User: What chemical problem does a binder face on the RNA 2',3'-cyclic phosphodiesterase from Peptostreptococcaceae?

Advisor: The site mixes aromatic and aliphatic side chains with many lysines and arginines, so a binder has to accommodate oily surface and charge side by side. Nothing here is measured in a lab: every structure and every effect is a computed prediction.

User: The target sequence is: MRLFIGIYPPKEIIEYIYNIEEYLISKGIIGNYTKKENIHLTLKFLGETEEYKLSDIKKILNNYKKLNIHLKIDKISYFKRNNQAILWIGLSGDIEKLTTNVINLNDDLLKLGFQKETKKFKPHITIARKVKLDNLSLRIINNIQMKGLNFKINEINLIKSTLTKKGPIYETLY

The starting minibinder is: QEELSEEEQLEKYLQDLIESGDEEADEILAVFKAFVKALPDAEAKAKIRKNYNFEGDEEEFEIYFRLAKRYAGLQ

The predicted pose of the binder on its target:
Amino acid sequence: MRLFIGIYPPKEIIEYIYNIEEYLISKGIIGNYTKKENIHLTLKFLGETEEYKLSDIKKILNNYKKLNIHLKIDKISYFKRNNQAILWIGLSGDIEKLTTNVINLNDDLLKLGFQKETKKFKPHITIARKVKLDNLSLRIINNIQMKGLNFKINEINLIKSTLTKKGPIYETLY
Amino acid sequence: QEELSEEEQLEKYLQDLIESGDEEADEILAVFKAFVKALPDAEAKAKIRKNYNFEGDEEEFEIYFRLAKRYAGLQ
């Protein structure tokens, strides 16, 4: 089964992010926008995982069910490659505390054979992929005024991803 | 907040495509995973280059190879 460890923002934050997606769509900015129900923050991608490991993964995640991490919606950023881009929302706030939890999580999961991440953890929420950017689109994106909303993270979840032709379907396992 | 390097942003982009179920990225990952499961790195890379028409540049190749190893090694 295809698994990752992640965080769903509170409903108010999801609504705010989705309104930004709707705004960009209304301005004719073409791309593959994240479905409202799929708006999330990924902490660690586990990939294809054998079912017998689920019990041990859940035992590890029990240590991550009473977090007190405060995050803030930051700016929209993008990475452009050739004629396509990815758009995401950056996060600020208790980033050091969140990063420490991700480091500890990687150390715990290494004992189950999951490789540690060697790249710097930078939390983000992807809003669109394969975005066609031109000068007008970039002006629109760069002019979006973010509200800087705050939210709290209480727990880290185990999420199953099922790939479909209409995009991924996410199911919270724990 | 530290800024991501160009390579870090490219890896993030490619990993995000895989996670989202992008058809092209998923096919590339599946091909690379098949070779990394069966062969040592140098042989796997050589066989992929010989037998698969990978249209990305060398930086993209190396990133997909690392991702394929990571996801294959977690099984």

Each mutant is compared with the reference, the best design so far. What verdict would you give swapping binder aspartate 16 to methionine?

Advisor: Asp16, in the binder's first helix, touches target Ile86, hydrogen-bonds to Thr126 and forms a salt bridge with Arg129. The verdict is neutral; predicted binding is flat, so the reference stays. Methionine lies against target Ile86, Trp88 and His124, and that packing plausibly offsets the lost polar bonds.

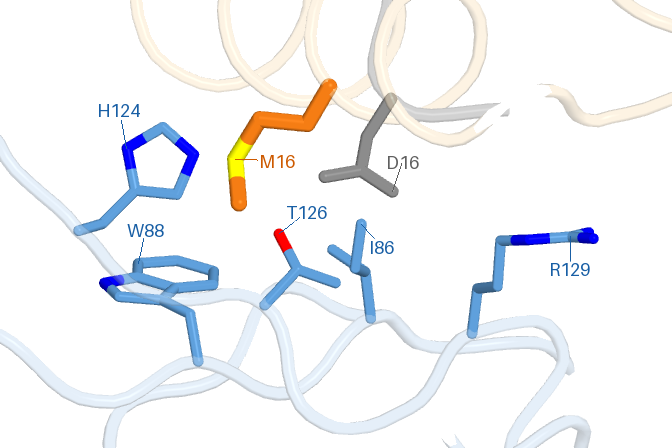
Aspartate 16 to methionine near target Ile86, Trp88, His124, Thr126 and Arg129, with the old side chain gray, the new orange and target residues blue. Here and below, any dashes link polar atoms that lie close in one sampled model; the description keeps to bonds found in a majority of the models.

User: Rate binder aspartate 22 to asparagine plus leucine 74 to lysine for affinity.

Advisor: Asp22, in a loop, pairs with target Lys130, while Leu74 grazes Gln115. The prediction is strongly negative, with no reliable pose. Removing an acid and adding a base may suit this positive surface poorly, but neither swap can be blamed separately.

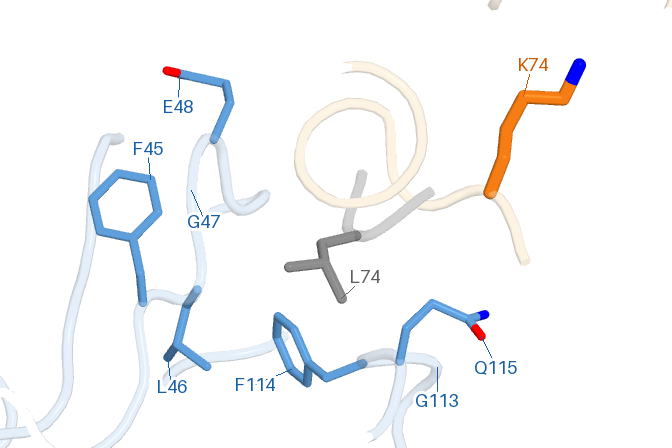
Leucine 74 to lysine, overlaid on the reference pose near target Phe45, Glu48 and Gln115.

User: Would binder glutamate 8 to aspartate be a gain or a loss?

Advisor: Glu8, in the first helix, only brushes target Lys120. Neither one is predicted, and the swap is left out. Aspartate makes no steady contact, and binder Glu60 loses target Arg81. A marginal position probably tolerates a shorter acid.

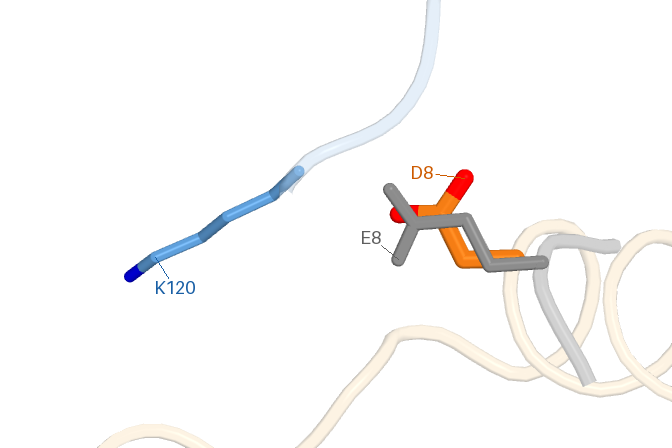
Glutamate 8 to aspartate near target Lys120.

User: Should binder glutamine 9 to proline go into the affinity-maturation round?

Advisor: Gln9 rests against target Phe79. No; the swap seems to undermine predicted binding, and no dependable pose emerges. Proline lacks a backbone amide hydrogen and may distort the first helix.

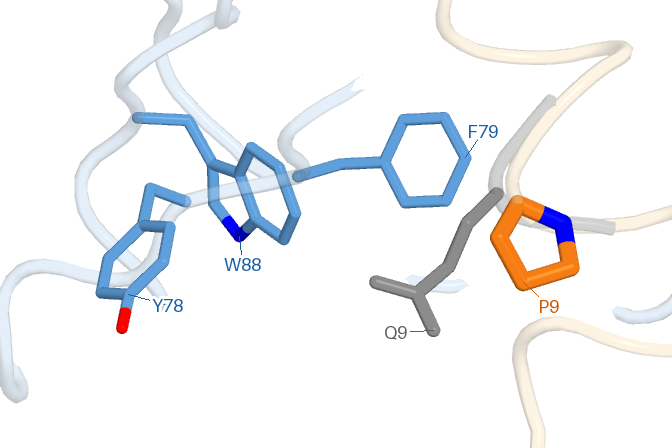
Glutamine 9 to proline, overlaid on the reference pose near target Tyr78, Phe79 and Trp88.

User: What is your verdict on binder aspartate 16 to alanine?

Advisor: Asp16 still contacts target Ile86, Thr126 and Arg129. Very unfavourable; predicted binding drops sharply and the placement becomes uncertain. Alanine presumably gives up the polar bonds without methionine's reach to compensate.

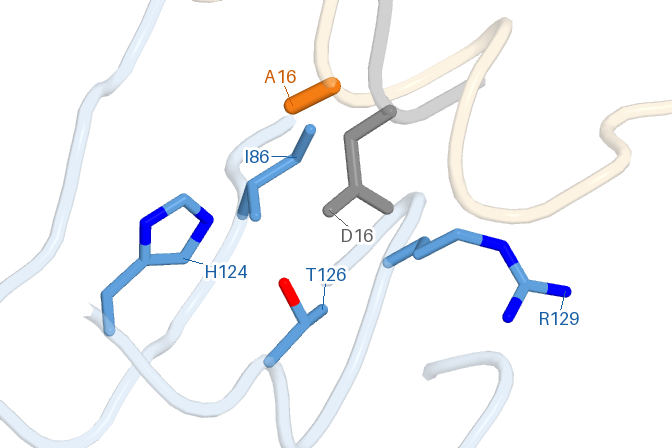
Aspartate 16 to alanine near target Ile86, His124, Thr126 and Arg129.

User: How would you rate binder glutamine 15 to phenylalanine?

Advisor: Gln15, in the first helix, barely reaches target Phe45. Positive, most likely, in the prediction, and this mutant becomes the reference. The new ring packs against Phe45, probably burying more nonpolar surface. Binder Glu11 also gains a salt bridge to target Lys119, and Gln9 a hydrogen bond to the target's Lys80 backbone.

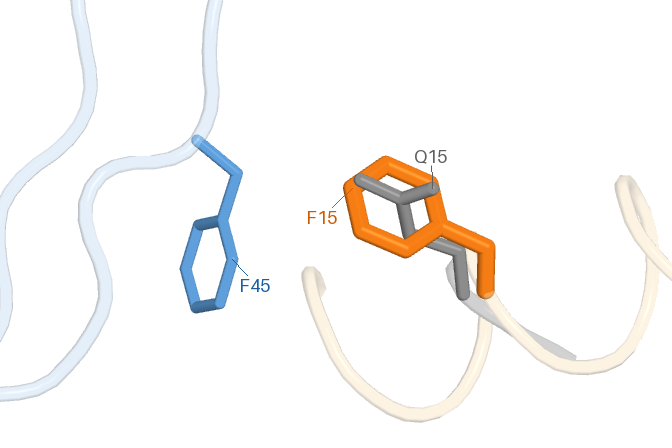
Glutamine 15 to phenylalanine beside target Phe45.

User: Would binder aspartate 16 to leucine with glutamate 60 to glutamine be a gain or a loss?

Advisor: Asp16 holds target Ile86, Thr126 and Arg129, and Glu60, in the fourth helix, pairs with Arg81. A large predicted loss. The pose shifts, Gln60 has no stable partner, and Leu16 meets target Phe79 and Ile86 rather than the Trp88 and His124 that methionine reaches. Two salt bridges go at once, so the cost cannot be assigned to either swap.

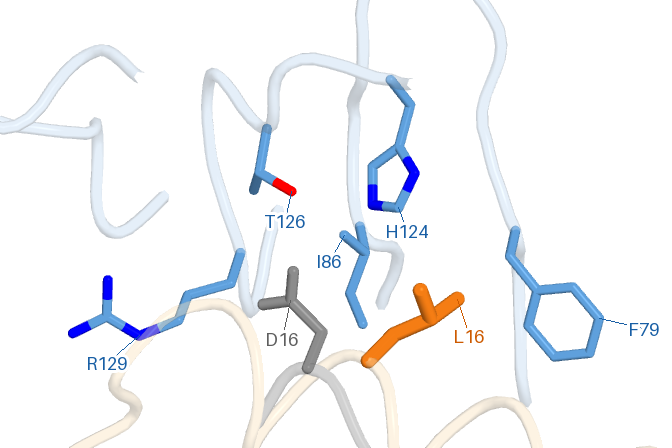
Aspartate 16 to leucine near target Phe79, Ile86, His124, Thr126 and Arg129.

User: Does binder serine 20 to glycine belong in the maturation round?

Advisor: Ser20, late in the first helix, hydrogen-bonds to target Arg129. No; binding is predicted to weaken. Glycine only skims target Arg129 and Pro168. The missing hydroxyl and a more flexible helix could both contribute.

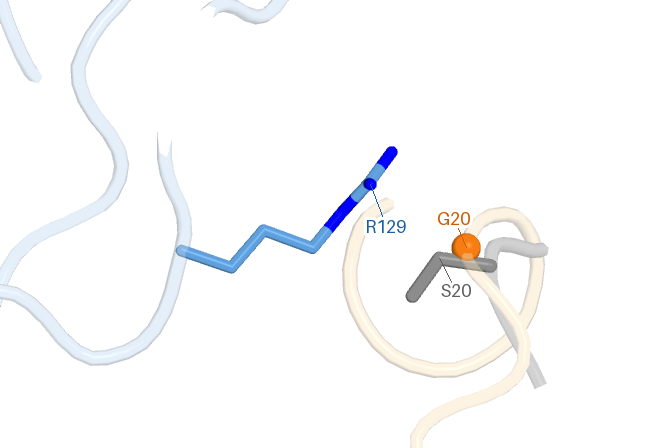
Serine 20 to glycine beside target Arg129.

User: What verdict goes to binder glutamate 11 to arginine with aspartate 26 to tyrosine?

Advisor: Glu11 pairs with target Lys119, and Asp26, in the second helix, with Arg2. Very unfavourable; predicted binding falls steeply, leaving no trustworthy pose. Both acids are gone, and arginine may repel Lys119, though the two effects cannot be separated.

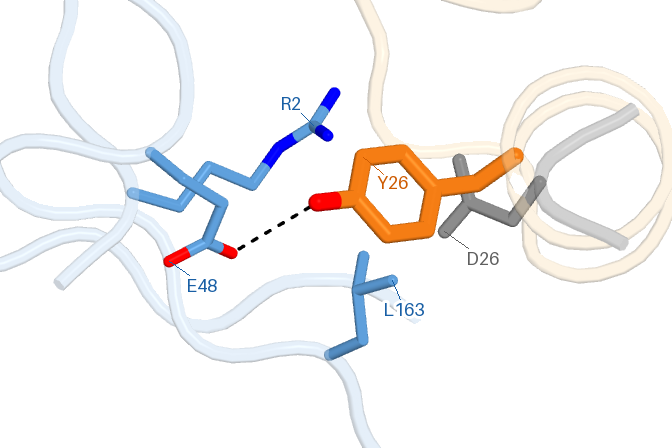
Aspartate 26 to tyrosine near target Arg2, Glu48 and Leu163.

User: Rate binder leucine 4 to tryptophan.

Advisor: Leu4, in the opening loop, lies against target Phe79 and Lys122. Negative, most likely, for predicted affinity. Tryptophan keeps both and adds target Trp88, but binder Gln9 and Lys12 lose hydrogen bonds to the target backbone, and Tyr13 leaves Phe79. The bulky ring may unsettle the neighbouring helix.

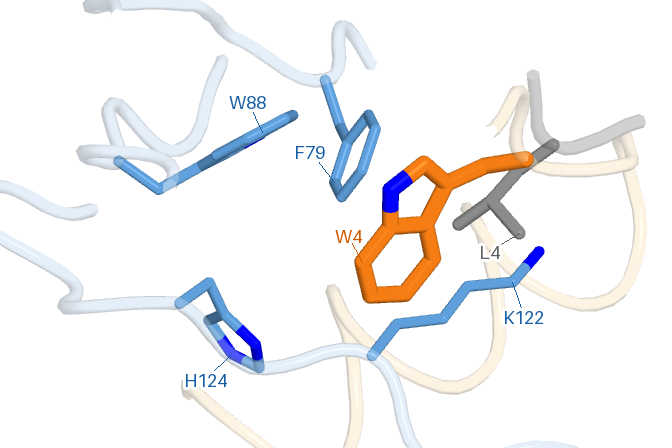
Leucine 4 to tryptophan near target Phe79, Trp88, Lys122 and His124.

User: Is binder glutamate 11 to glutamine a gain or a loss?

Advisor: Glu11 both packs and forms a salt bridge with target Lys119. A large loss is predicted, with no convincing placement. Glutamine is similar in size but neutral, which suggests that the charge matters.

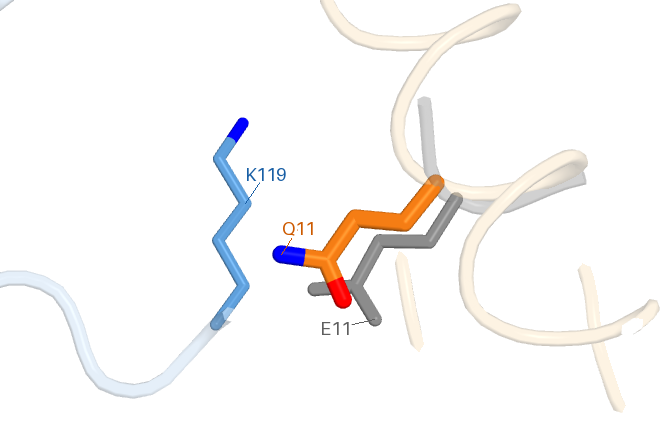
Glutamate 11 to glutamine beside target Lys119.

User: Should binder leucine 4 to aspartate with lysine 69 to methionine go forward?

Advisor: Leu4 touches target Phe79 and Lys122, while Lys69, in the fourth helix, grazes Gln115. No; the pair seems to undermine modelled binding. Asp4 forms a salt bridge with Lys122 but leaves Phe79, and Met69 stays marginal. Lost nonpolar packing is a possible cause, although neither swap is tested alone.

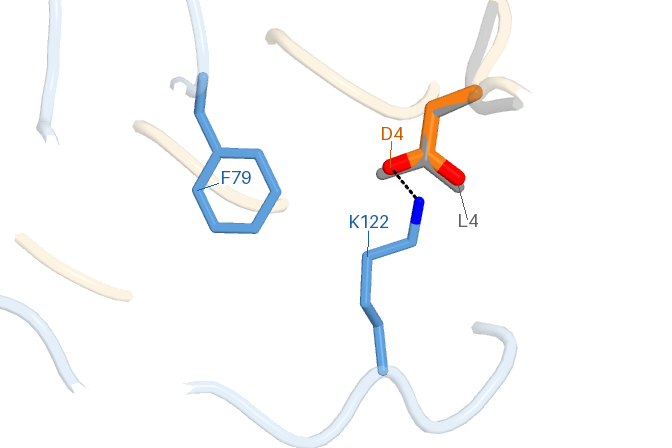
Leucine 4 to aspartate near target Phe79 and Lys122.

User: What verdict would you give binder lysine 12 to phenylalanine?

Advisor: Lys12, in the first helix, touches target Phe79 and hydrogen-bonds to the Lys120 backbone. Favourable; predicted binding goes up, making this the reference. The ring packs against target Phe79, Lys119, Lys120 and Lys122. Lysine's hydrocarbon stem can shelter a ring, and removing a positive charge among lysines probably helps too. The gain comes even though binder Glu11 loses its salt bridge.

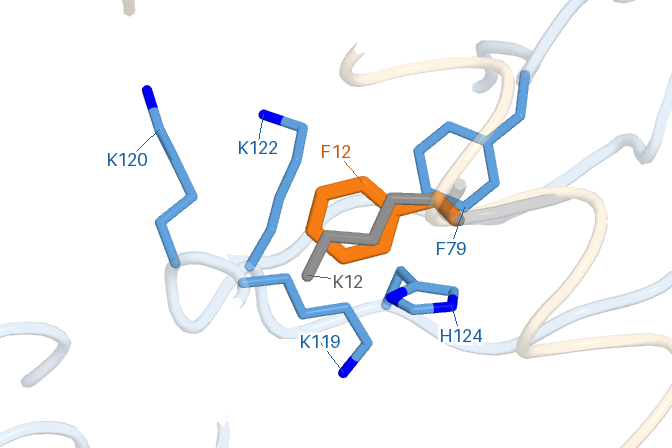
Lysine 12 to phenylalanine among target Phe79, Lys119, Lys120, Lys122 and His124.

User: How do you rate binder phenylalanine 12 to methionine?

Advisor: Phe12 sits among target Phe79 and those lysines. Null, most likely, as predicted, so phenylalanine stays. Methionine packs on target Trp88 and His124 instead, suggesting that a sizeable uncharged, oily side chain suffices here.

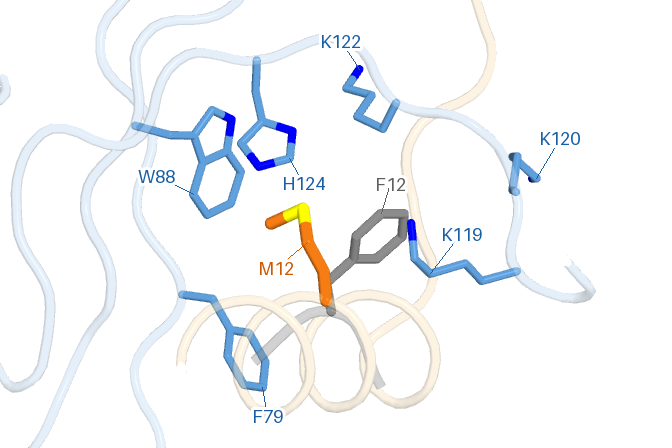
Phenylalanine 12 to methionine near target Phe79, Trp88, Lys119, Lys120, Lys122 and His124.

User: Would binder leucine 10 to serine be a gain or a loss?

Advisor: Leu10, in the first helix, leans on target Arg81. A predicted loss. Serine keeps that contact and adds a hydrogen bond, but binder Glu11 slips off target Lys119. The new bond may not repay leucine's larger surface and stronger helix preference.

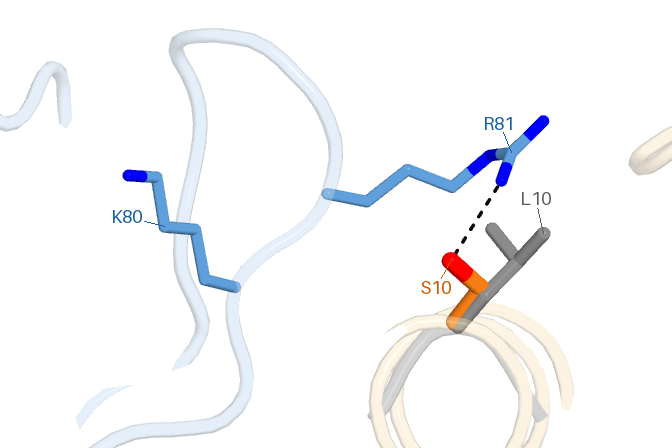
Leucine 10 to serine near target Lys80 and Arg81.

User: Should binder glutamate 11 to serine enter the maturation round?

Advisor: In this reference, Glu11 packs against target Lys119 without a salt bridge. No; the swap is expected to weaken binding. Serine hardly reaches the lysine. Together with the glutamine mutant, this suggests a preference for a long, acidic side chain, even without a fixed ion pair.

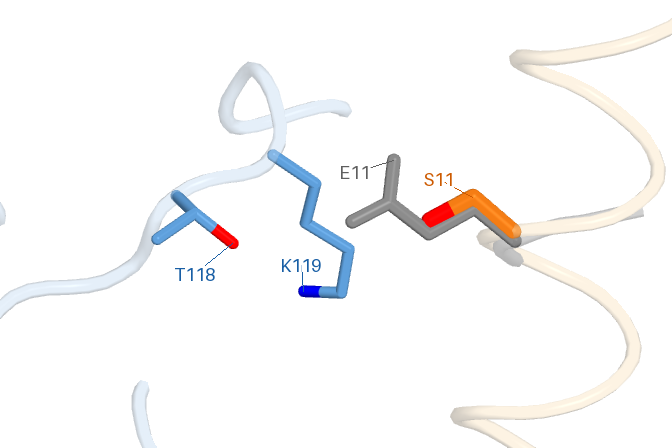
Glutamate 11 to serine near target Thr118 and Lys119.

User: What is your verdict on binder aspartate 16 to methionine with aspartate 26 to asparagine?

Advisor: Asp16 contacts target Ile86, Thr126 and Arg129, and Asp26 pairs with Arg2. Favourable; predicted binding rises, and this becomes the reference. Met16 packs on target Ile86, Trp88 and His124, and binder Phe12 now meets the latter two as well. Asn26 hydrogen-bonds to target Arg2 and touches Leu163. A shared nonpolar cluster might explain the gain, but methionine alone is neutral in the starting design and asparagine is never tested alone, so the credit stays with the pair.

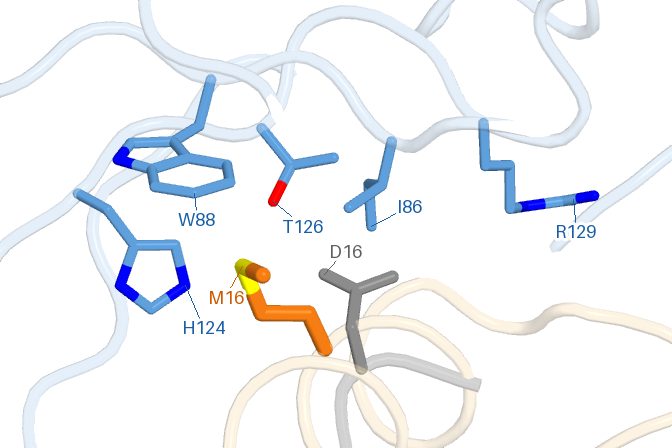
Aspartate 16 to methionine near target Ile86, Trp88, His124, Thr126 and Arg129.

User: Which design is best overall?

Advisor: That mutant, which carries lysine 12 to phenylalanine, glutamine 15 to phenylalanine, aspartate 16 to methionine and aspartate 26 to asparagine. It is predicted to bind far better than the start, with a confidently modelled interface.

Its sequence is: QEELSEEEQLEFYLFMLIESGDEEANEILAVFKAFVKALPDAEAKAKIRKNYNFEGDEEEFEIYFRLAKRYAGLQ

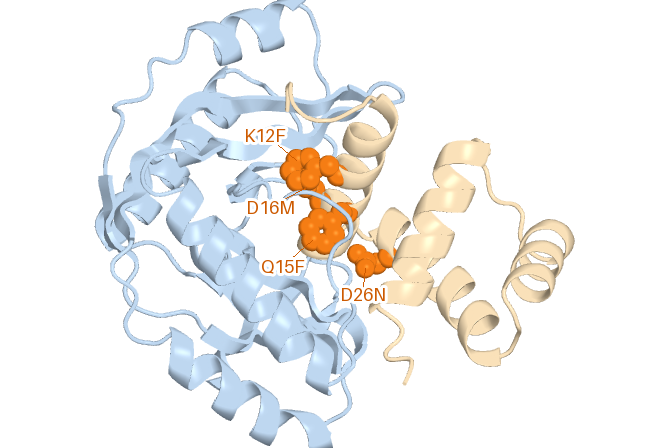
The whole final complex, with the target pale blue, the binder pale orange and side chains that differ from the start as orange spheres.

User: What does this target want from a binder?

Advisor: The predictions favor a first helix with a substantial nonpolar face. That means an aromatic ring at binder position 15 against target Phe45, and phenylalanine or methionine at 12 near Trp88 and His124. Position 16 accepts methionine for packing or aspartate for polar bonds. Binder Leu10 and Tyr13 cover target Arg81, with Tyr13 also meeting Phe79 and Ile86.

Around that face, they favor polar partners for the target's bases: binder Glu11 for Lys119, Ser20 near Arg129, and Asn26 for Arg2. The final model also pairs binder Asp22 with Arg129 and Lys130, and Glu60 with Arg81, though neither is tested alone.

They disfavor proline at 9, glycine at 20, alanine at 16, serine at 10, tryptophan at 4 and loss of the acid at 11. An added contact is no guarantee of better predicted binding, especially when neighbouring contacts give way.